# Designing a nanobody against a Pseudomonas DUF2845 protein

The target is a DUF2845 domain-containing protein from Pseudomonas.

Target sequence: MRCSRGIASEGDTRQEVIDKCGEPVNKEIWEPGVRNQNTKTPKKGAAHVEFWTYGPDGGVYRKLRFIDDRLVQVEIIWK

Starting nanobody: QVQLQESGGGLVQAGGSLRLSCAASGRTGGLIKMGWFRQAPGKEREFVTAIDVKTGSTNYADSVKGRFTISRDNAKNTAYLQMNSLKPEDTAVYYCAGKSRSPYSPGTEEEYWGQGTQVTVSS

The two are predicted to dock like this:
Amino acid sequence: MRCSRGIASEGDTRQEVIDKCGEPVNKEIWEPGVRNQNTKTPKKGAAHVEFWTYGPDGGVYRKLRFIDDRLVQVEIIWK
Amino acid sequence: QVQLQESGGGLVQAGGSLRLSCAASGRTGGLIKMGWFRQAPGKEREFVTAIDVKTGSTNYADSVKGRFTISRDNAKNTAYLQMNSLKPEDTAVYYCAGKSRSPYSPGTEEEYWGQGTQVTVSS
């Protein structure tokens, strides 16, 4: 993803994307699954997942998926 | 990696029709969608319509539904925009757009744009 201060690429951390592209307009944070709601004990092997939305920029949004602080997907959304 | 070339823009009277073409060349095997955006003076570029390369499924902005039709010639890698019942508010630069999978990062999508073609609708 081309940004004002660089290209956000697969493997970038959330902070590297912030440094290159600034803050997203929306973040959706998926906490690791829990075994017990009262103790908030995470399931073993559960990933930390975040979805960040950038835009609109000329009628286009970009949705980024981070797994364990690494950018793994950039989807282009027309609408 | 994908080049988009538009044609068919021009001056037309209100109520008239115009057909735009967009030819895709280069590394087109990863194309997911082709579409059209437009930008009027002093406004942000807006989505007009798109077609899914694989399924042929179409989507339209509300402002153009029933008047505009997108189609694609699979053999020529060319998308067409038929514009009917044109209004002065349709005056804009029309951009062909392509969306593809990245050849270097398959989870990442890339977008491509034509240079734009002027459509002017006089009253």

All structures and binding effects described here are computer predictions, not measurements.

## 1. Position 108

The first mutant has proline in place of the binder's Thr108, a CDR3 residue that rests against target Val74. The result is a large predicted loss, with no reliable model of the complex. Binder residues 107 and 109 both form backbone hydrogen bonds with that valine, so a rigid proline between them may distort the pairing.

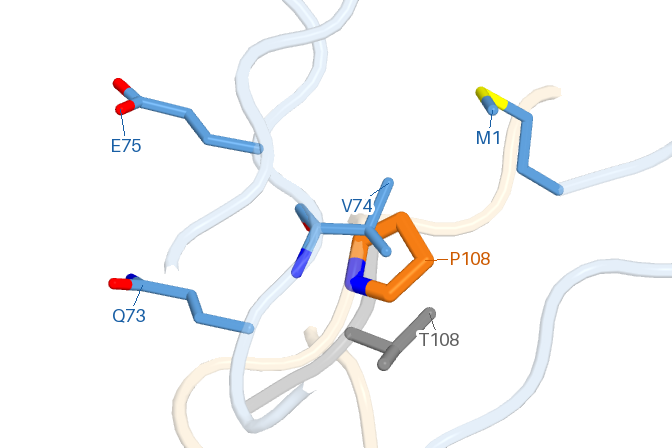
Proline in place of Thr108 near target Gln73, Val74 and Glu75, with the old side chain gray, the new one orange and the target blue. Here and below, any dashes link polar atoms that lie close in one sampled model; the text counts only contacts that most of the models share.

## 2. Positions 59, 107 and 111

This mutant has glutamate in place of Asn59 in CDR2, with histidine in place of Gly107 and tryptophan in place of Glu111 in CDR3. Asn59 grazes target Lys79, Gly107 pairs with target Val74, and Glu111 touches target Ile76 while forming a salt bridge with target Arg62. The calculation strongly disfavors the set and cannot place the binder confidently. Crowding by tryptophan is plausible, but no single mutation can be blamed.

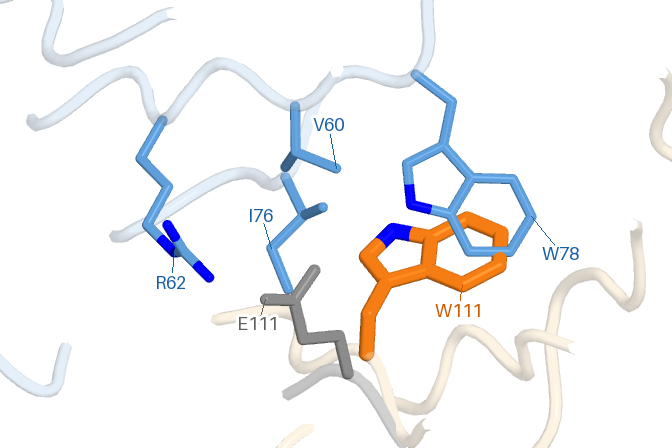
Tryptophan in place of Glu111, with target Val60, Arg62, Ile76 and Trp78.

## 3. Position 97

Valine goes in place of Ala97, a CDR3 residue lying against target Trp78. This is predicted to diminish binding sharply, and no dependable complex emerges. The space beside the indole ring may be too tight for a branched side chain.

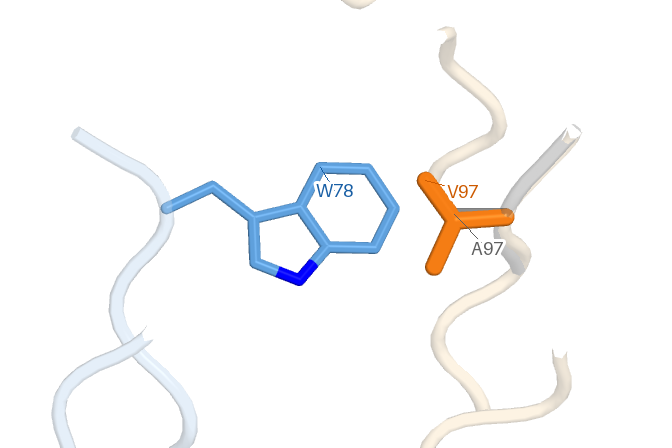
Valine in place of Ala97, beside target Trp78.

## 4. Positions 35, 99 and 111

Here methionine stands in place of Gly35 in CDR1, serine in place of Lys99 in CDR3, and tryptophan in place of the salt-bridging Glu111. Gly35 skims target Trp78, while Lys99 contacts that ring and target Ile76, whose backbone it hydrogen-bonds. Affinity is expected to be greatly reduced, and the binding geometry is unresolved. Serine probably lacks lysine's reach, though either larger residue could also interfere.

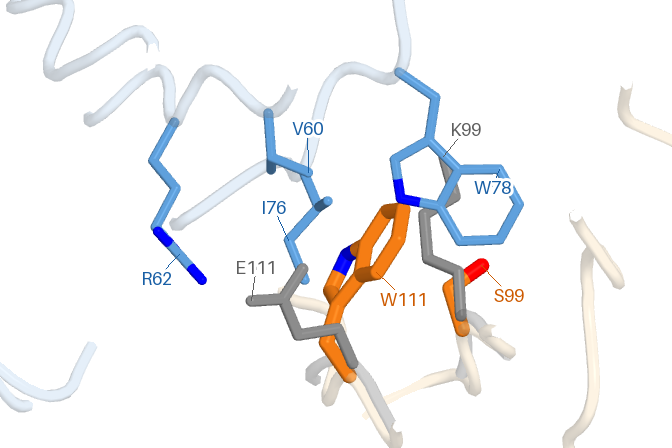
Tryptophan in place of Glu111 and serine in place of Lys99, with target Arg62, Ile76 and Trp78.

## 5. Position 33

Phenylalanine in place of Lys33 changes a CDR1 residue that leans on target Trp78. It is computed to be highly unfavorable, leaving no trustworthy contacts to inspect. Aromatic rings can stack, but this spot may need a flexible chain that bends around the indole.

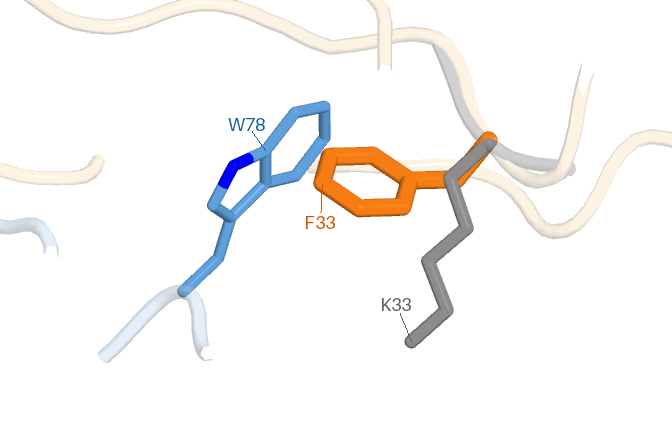
Phenylalanine in place of Lys33, beside target Trp78.

## 6. Positions 33, 35 and 107

The mutations are methionine in place of Lys33, tryptophan in place of Gly35 and valine in place of Gly107. The first two positions border target Trp78, and the third pairs with target Val74. A large predicted loss follows, without a credible bound structure. Tryptophan at 35 may occupy room that the target's ring needs, although its effect is not isolated.

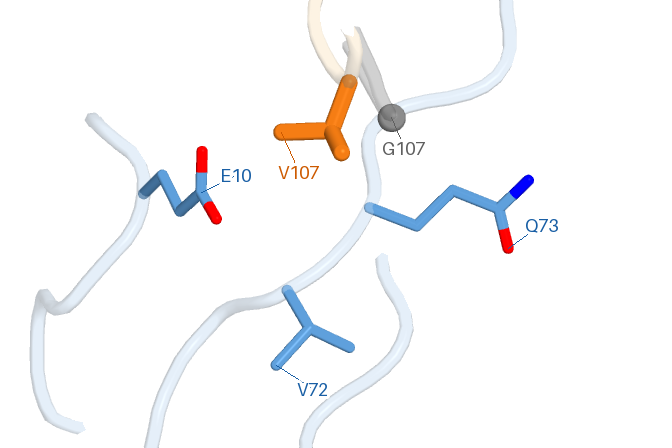
Valine in place of Gly107, with target Glu10, Val72 and Gln73.

## 7. Positions 98, 99 and 110

CDR3 receives valine in place of Gly98, methionine in place of Lys99 and tryptophan in place of Glu110. Gly98 and Glu110 only brush target Trp78 and Ile76, respectively, whereas Lys99 engages both. The combination is heavily disfavored by the calculation, and its placement is uncertain. Methionine cannot reproduce lysine's side-chain hydrogen bond, which is one possible cause.

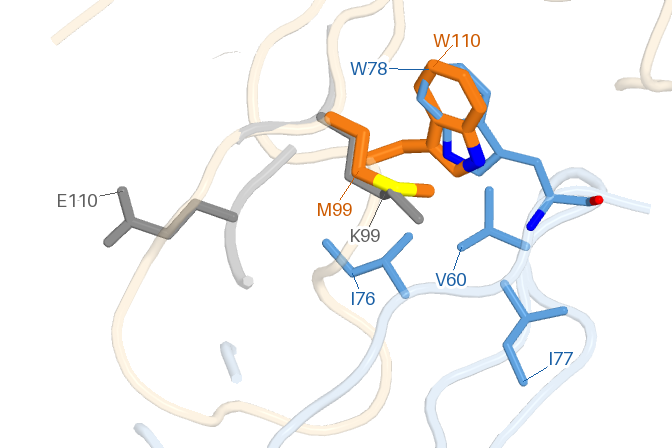
Methionine in place of Lys99 and tryptophan in place of Glu110, with target Val60, Ile76 and Trp78.

## 8. Position 108

Asparagine is tried in place of Thr108, which contacts target Val74. The mutation is expected to reduce affinity severely, and yields no convincing complex. Both residues are polar, so the important difference may be threonine's methyl group or its beta-branching, which suits an extended backbone.

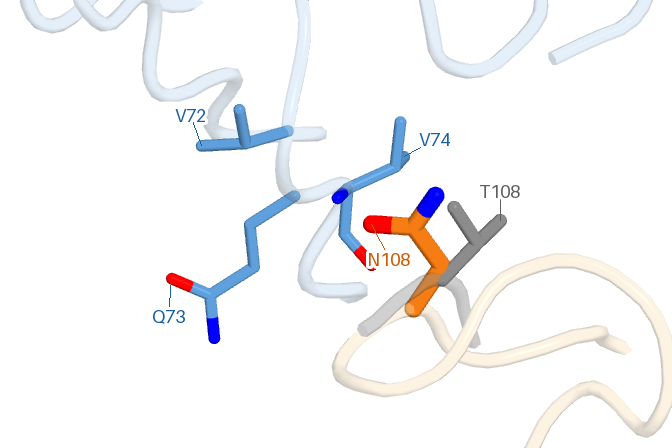
Asparagine in place of Thr108, with target Val72, Gln73 and Val74.

## 9. Position 107

Leucine in place of Gly107 adds a side chain where the only contact is a backbone hydrogen bond with target Val74. It is predicted to boost binding, and this mutant replaces the starting design as the incumbent, the best so far.

Leu107 keeps the bond and settles against target Gln73. Elsewhere, the binder's framework Arg45 trades a backbone bond with target Gly59 for a hydrogen bond to the backbone of target Asp57. The added contact, or a less flexible loop, may explain the gain.

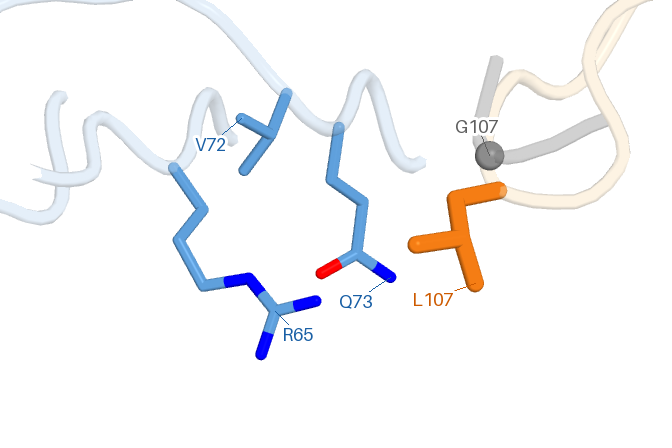
Leucine in place of Gly107, with target Arg65, Val72 and Gln73.

## 10. Position 101

The new incumbent receives proline in place of Arg101, a CDR3 residue with no consistent target contact. The predicted loss is large, and the binder finds no clear docking position. Contacts do not explain this; proline may disturb the loop's shape.

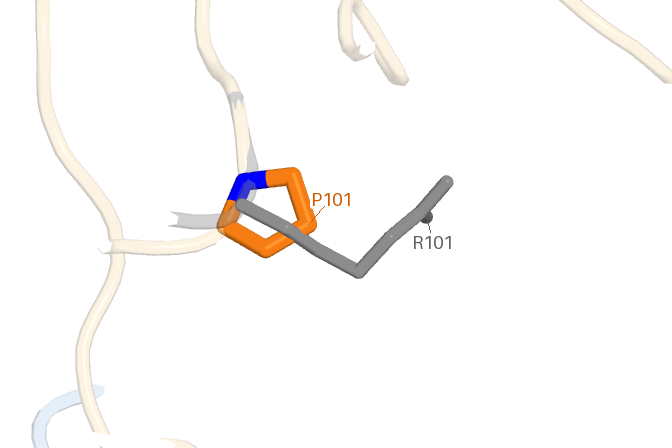
Proline in place of Arg101, with no target residue near enough to draw.

## 11. Position 111

Isoleucine goes in place of Glu111, the salt-bridge partner of target Arg62 and a neighbor of target Ile76. Predicted binding is essentially unchanged, so the incumbent stays. Ile111 instead touches target Val60 and Trp78, while binder Arg45 loses its bond to target Asp57. Nonpolar packing may compensate for the missing polar contacts.

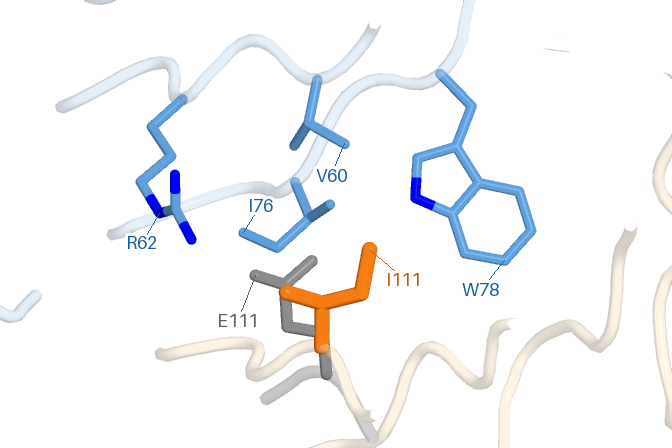
Isoleucine in place of Glu111, with target Val60, Arg62, Ile76 and Trp78.

## 12. Positions 59, 107 and 109

This mutant carries leucine in place of Asn59, histidine in place of Leu107 and arginine in place of Glu109. Asn59 now has no stable contact, and Leu107 meets target Gln73 and Val74. Glu109 lies along target Glu75 and Ile76, hydrogen-bonding to the target backbone at Val74 and Ile76.

Together they are computed to be very unfavorable, with no reliable interface. Arginine may disrupt the contacts at 109, but histidine at 107, shared with mutant 2, is also suspect.

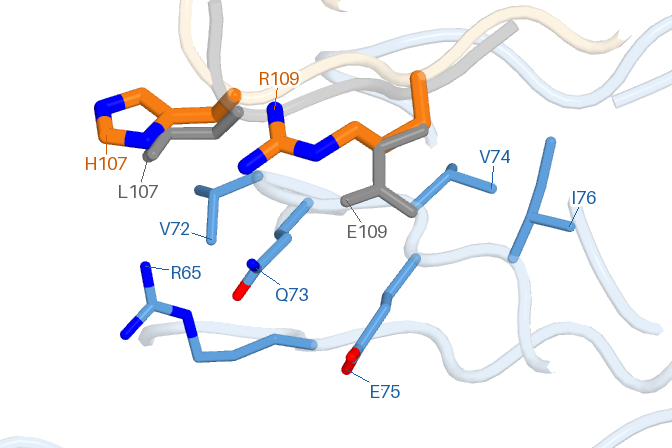
Arginine in place of Glu109 and histidine in place of Leu107, with target Arg65 and Val72 through Ile76.

## 13. Positions 50, 59 and 110

Next come isoleucine in place of Ala50, phenylalanine in place of Asn59 and arginine in place of Glu110. Ala50, in CDR2, abuts target Trp78; Asn59 lacks a steady partner, and Glu110 grazes target Ile76. The trio is predicted to diminish binding greatly and gives no well-defined complex. As at position 97, enlarging an alanine may crowd the target's ring, though the other mutations could contribute.

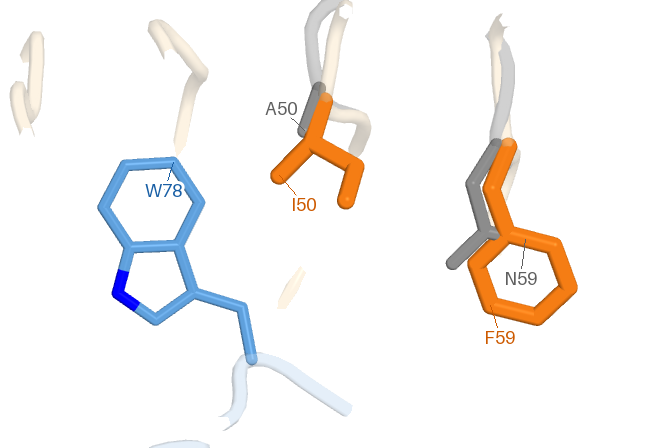
Phenylalanine in place of Asn59 and isoleucine in place of Ala50, beside target Trp78.

## 14. Position 108

Isoleucine in place of Thr108 alters the side chain resting on target Val74. This is expected to enhance affinity, and Ile108 joins Leu107 in the incumbent. It retains that contact and also reaches target Glu10 and Gln73. Unlike proline and asparagine, isoleucine preserves threonine's beta-branching, so it probably supports the backbone pairing while offering more packing surface.

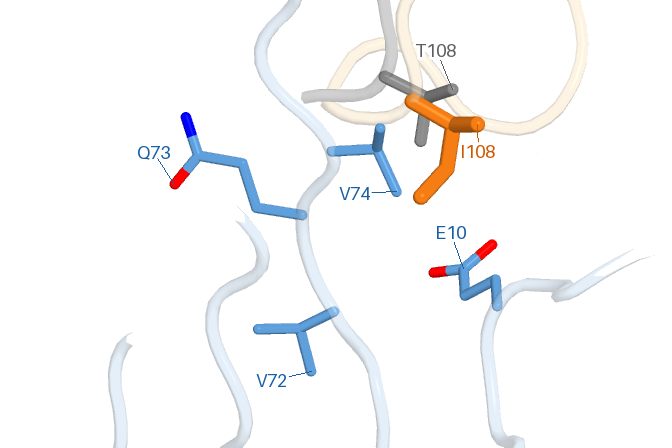
Isoleucine in place of Thr108, with target Glu10, Val72, Gln73 and Val74.

## 15. Position 104

Glutamate is put in place of Tyr104, a CDR3 residue in marginal contact with target Glu10. The computed effect is about neutral, and the incumbent keeps tyrosine. Glu104 touches the same residue just as lightly, suggesting that this side chain matters little in the current loop arrangement.

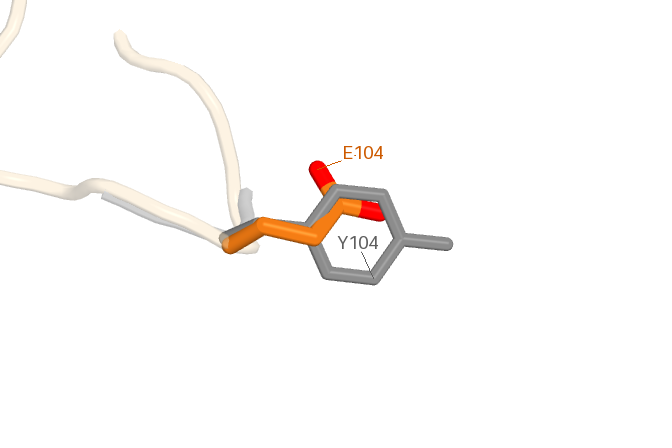
Glutamate in place of Tyr104, with no target residue near enough to draw.

## 16. Position 107

Serine goes in place of Leu107, which touches target Gln73 and pairs with target Val74. Expected affinity hardly moves, and leucine is retained. Serine makes both contacts too. Leucine's earlier advantage may therefore owe more to replacing glycine than to hydrophobic bulk.

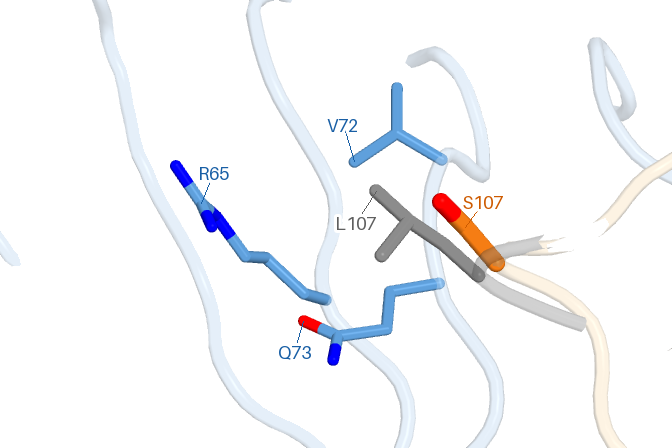
Serine in place of Leu107, with target Arg65, Val72 and Gln73.

## 17. Positions 107, 109 and 111

This mutant combines methionine in place of Leu107, lysine in place of Glu109 and aspartate in place of Glu111. The original residues line the target strand from Gln73 to Ile76 and bridge to target Arg62. The calculation strongly disfavors the combination, leaving its contacts undetermined. Since positions 107 and 111 each tolerate some change, suspicion falls on the charge reversal at 109, echoing mutant 12, but it is never tested alone.

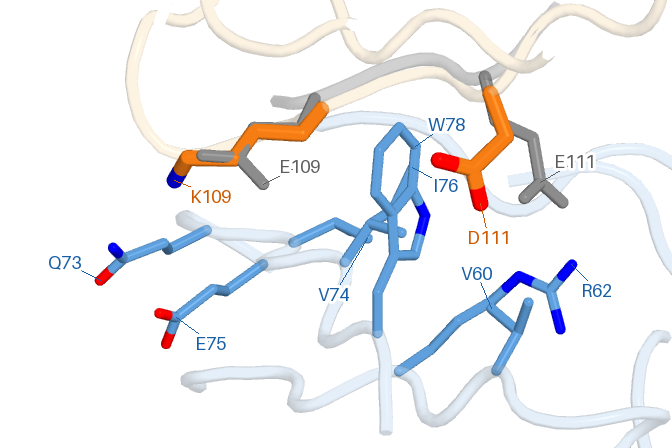
Aspartate in place of Glu111 and lysine in place of Glu109, with target Arg62, Val74, Glu75 and Ile76.

## 18. Positions 33, 105 and 106

Glutamate in place of Lys33 accompanies two CDR3 mutations, glycine in place of Ser105 and leucine in place of Pro106. Lys33 contacts target Trp78, Ser105 hydrogen-bonds to target Glu10, and Pro106 has no lasting contact. The result is a predicted gain, and all three enter the incumbent.

Glu33 still lies against target Trp78. Gly105 only skims target Glu10, but the backbone of Leu106 now bonds to it. Binder Tyr104 pairs with that glutamate's backbone and meets target Ile7 and Ser9, while binder Glu109 loses contact with target Glu75. A freer loop may fit this patch better, though credit cannot be divided among the mutations.

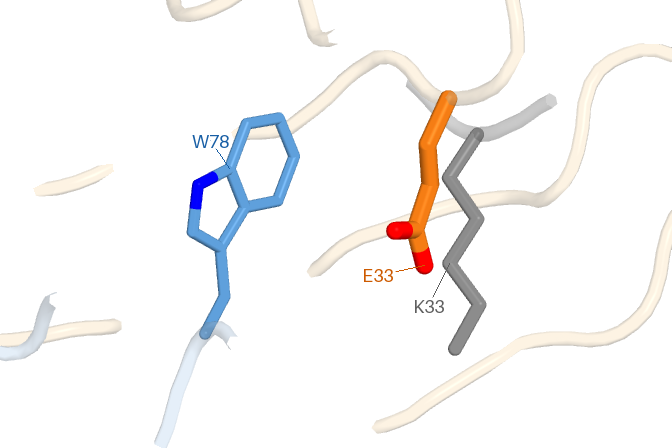
Glutamate in place of Lys33, beside target Trp78.

## What this target wants from a binder

Mutant 18 is the overall best, with a confidently modelled interface and a large predicted gain over the start. It carries Glu33, Gly105, Leu106, Leu107 and Ile108.

Final nanobody: QVQLQESGGGLVQAGGSLRLSCAASGRTGGLIEMGWFRQAPGKEREFVTAIDVKTGSTNYADSVKGRFTISRDNAKNTAYLQMNSLKPEDTAVYYCAGKSRSPYGLLIEEEYWGQGTQVTVSS

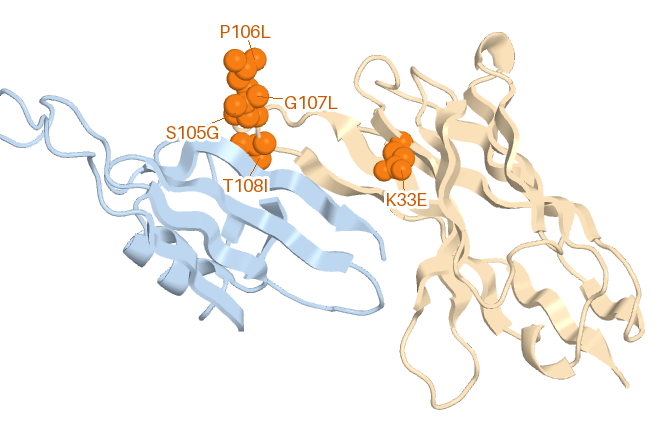
The whole final complex, with the target pale blue, the binder pale orange and the side chains that differ from the start as orange spheres.

The predictions favor a close-fitting pocket for target Trp78, built from the binder's small Ala50 and Ala97, aromatic Phe37 and Phe47, and flexible side chains at 33 and 99. Nearby, binder Arg45 hydrogen-bonds to the target backbone at Asp57 and Gly58, and binder Trp113 covers target Val60. The framework residues 37, 45, 47 and 113 are never varied, so their value is inferred from contacts alone.

The predictions also favor a CDR3 that pairs with target Val74 through the backbones of 107 and 109. Leucine or serine suits 107, and a beta-branched residue, preferably isoleucine, suits 108. Binder Lys99 and Glu109 hold the backbone of target Ile76, while position 111 accepts either glutamate's salt bridge or isoleucine's packing. Binder residues 104 and 106 extend the interface through backbone bonds to target Glu10.

The clearest things to avoid are proline at 101 or 108, asparagine at 108, valine at 97 and phenylalanine at 33. Bulk at 35 or 50, tryptophan at 111, loss of Lys99 and positive charge at 109 also look unfavorable in the calculations, although that evidence comes only from combined mutations.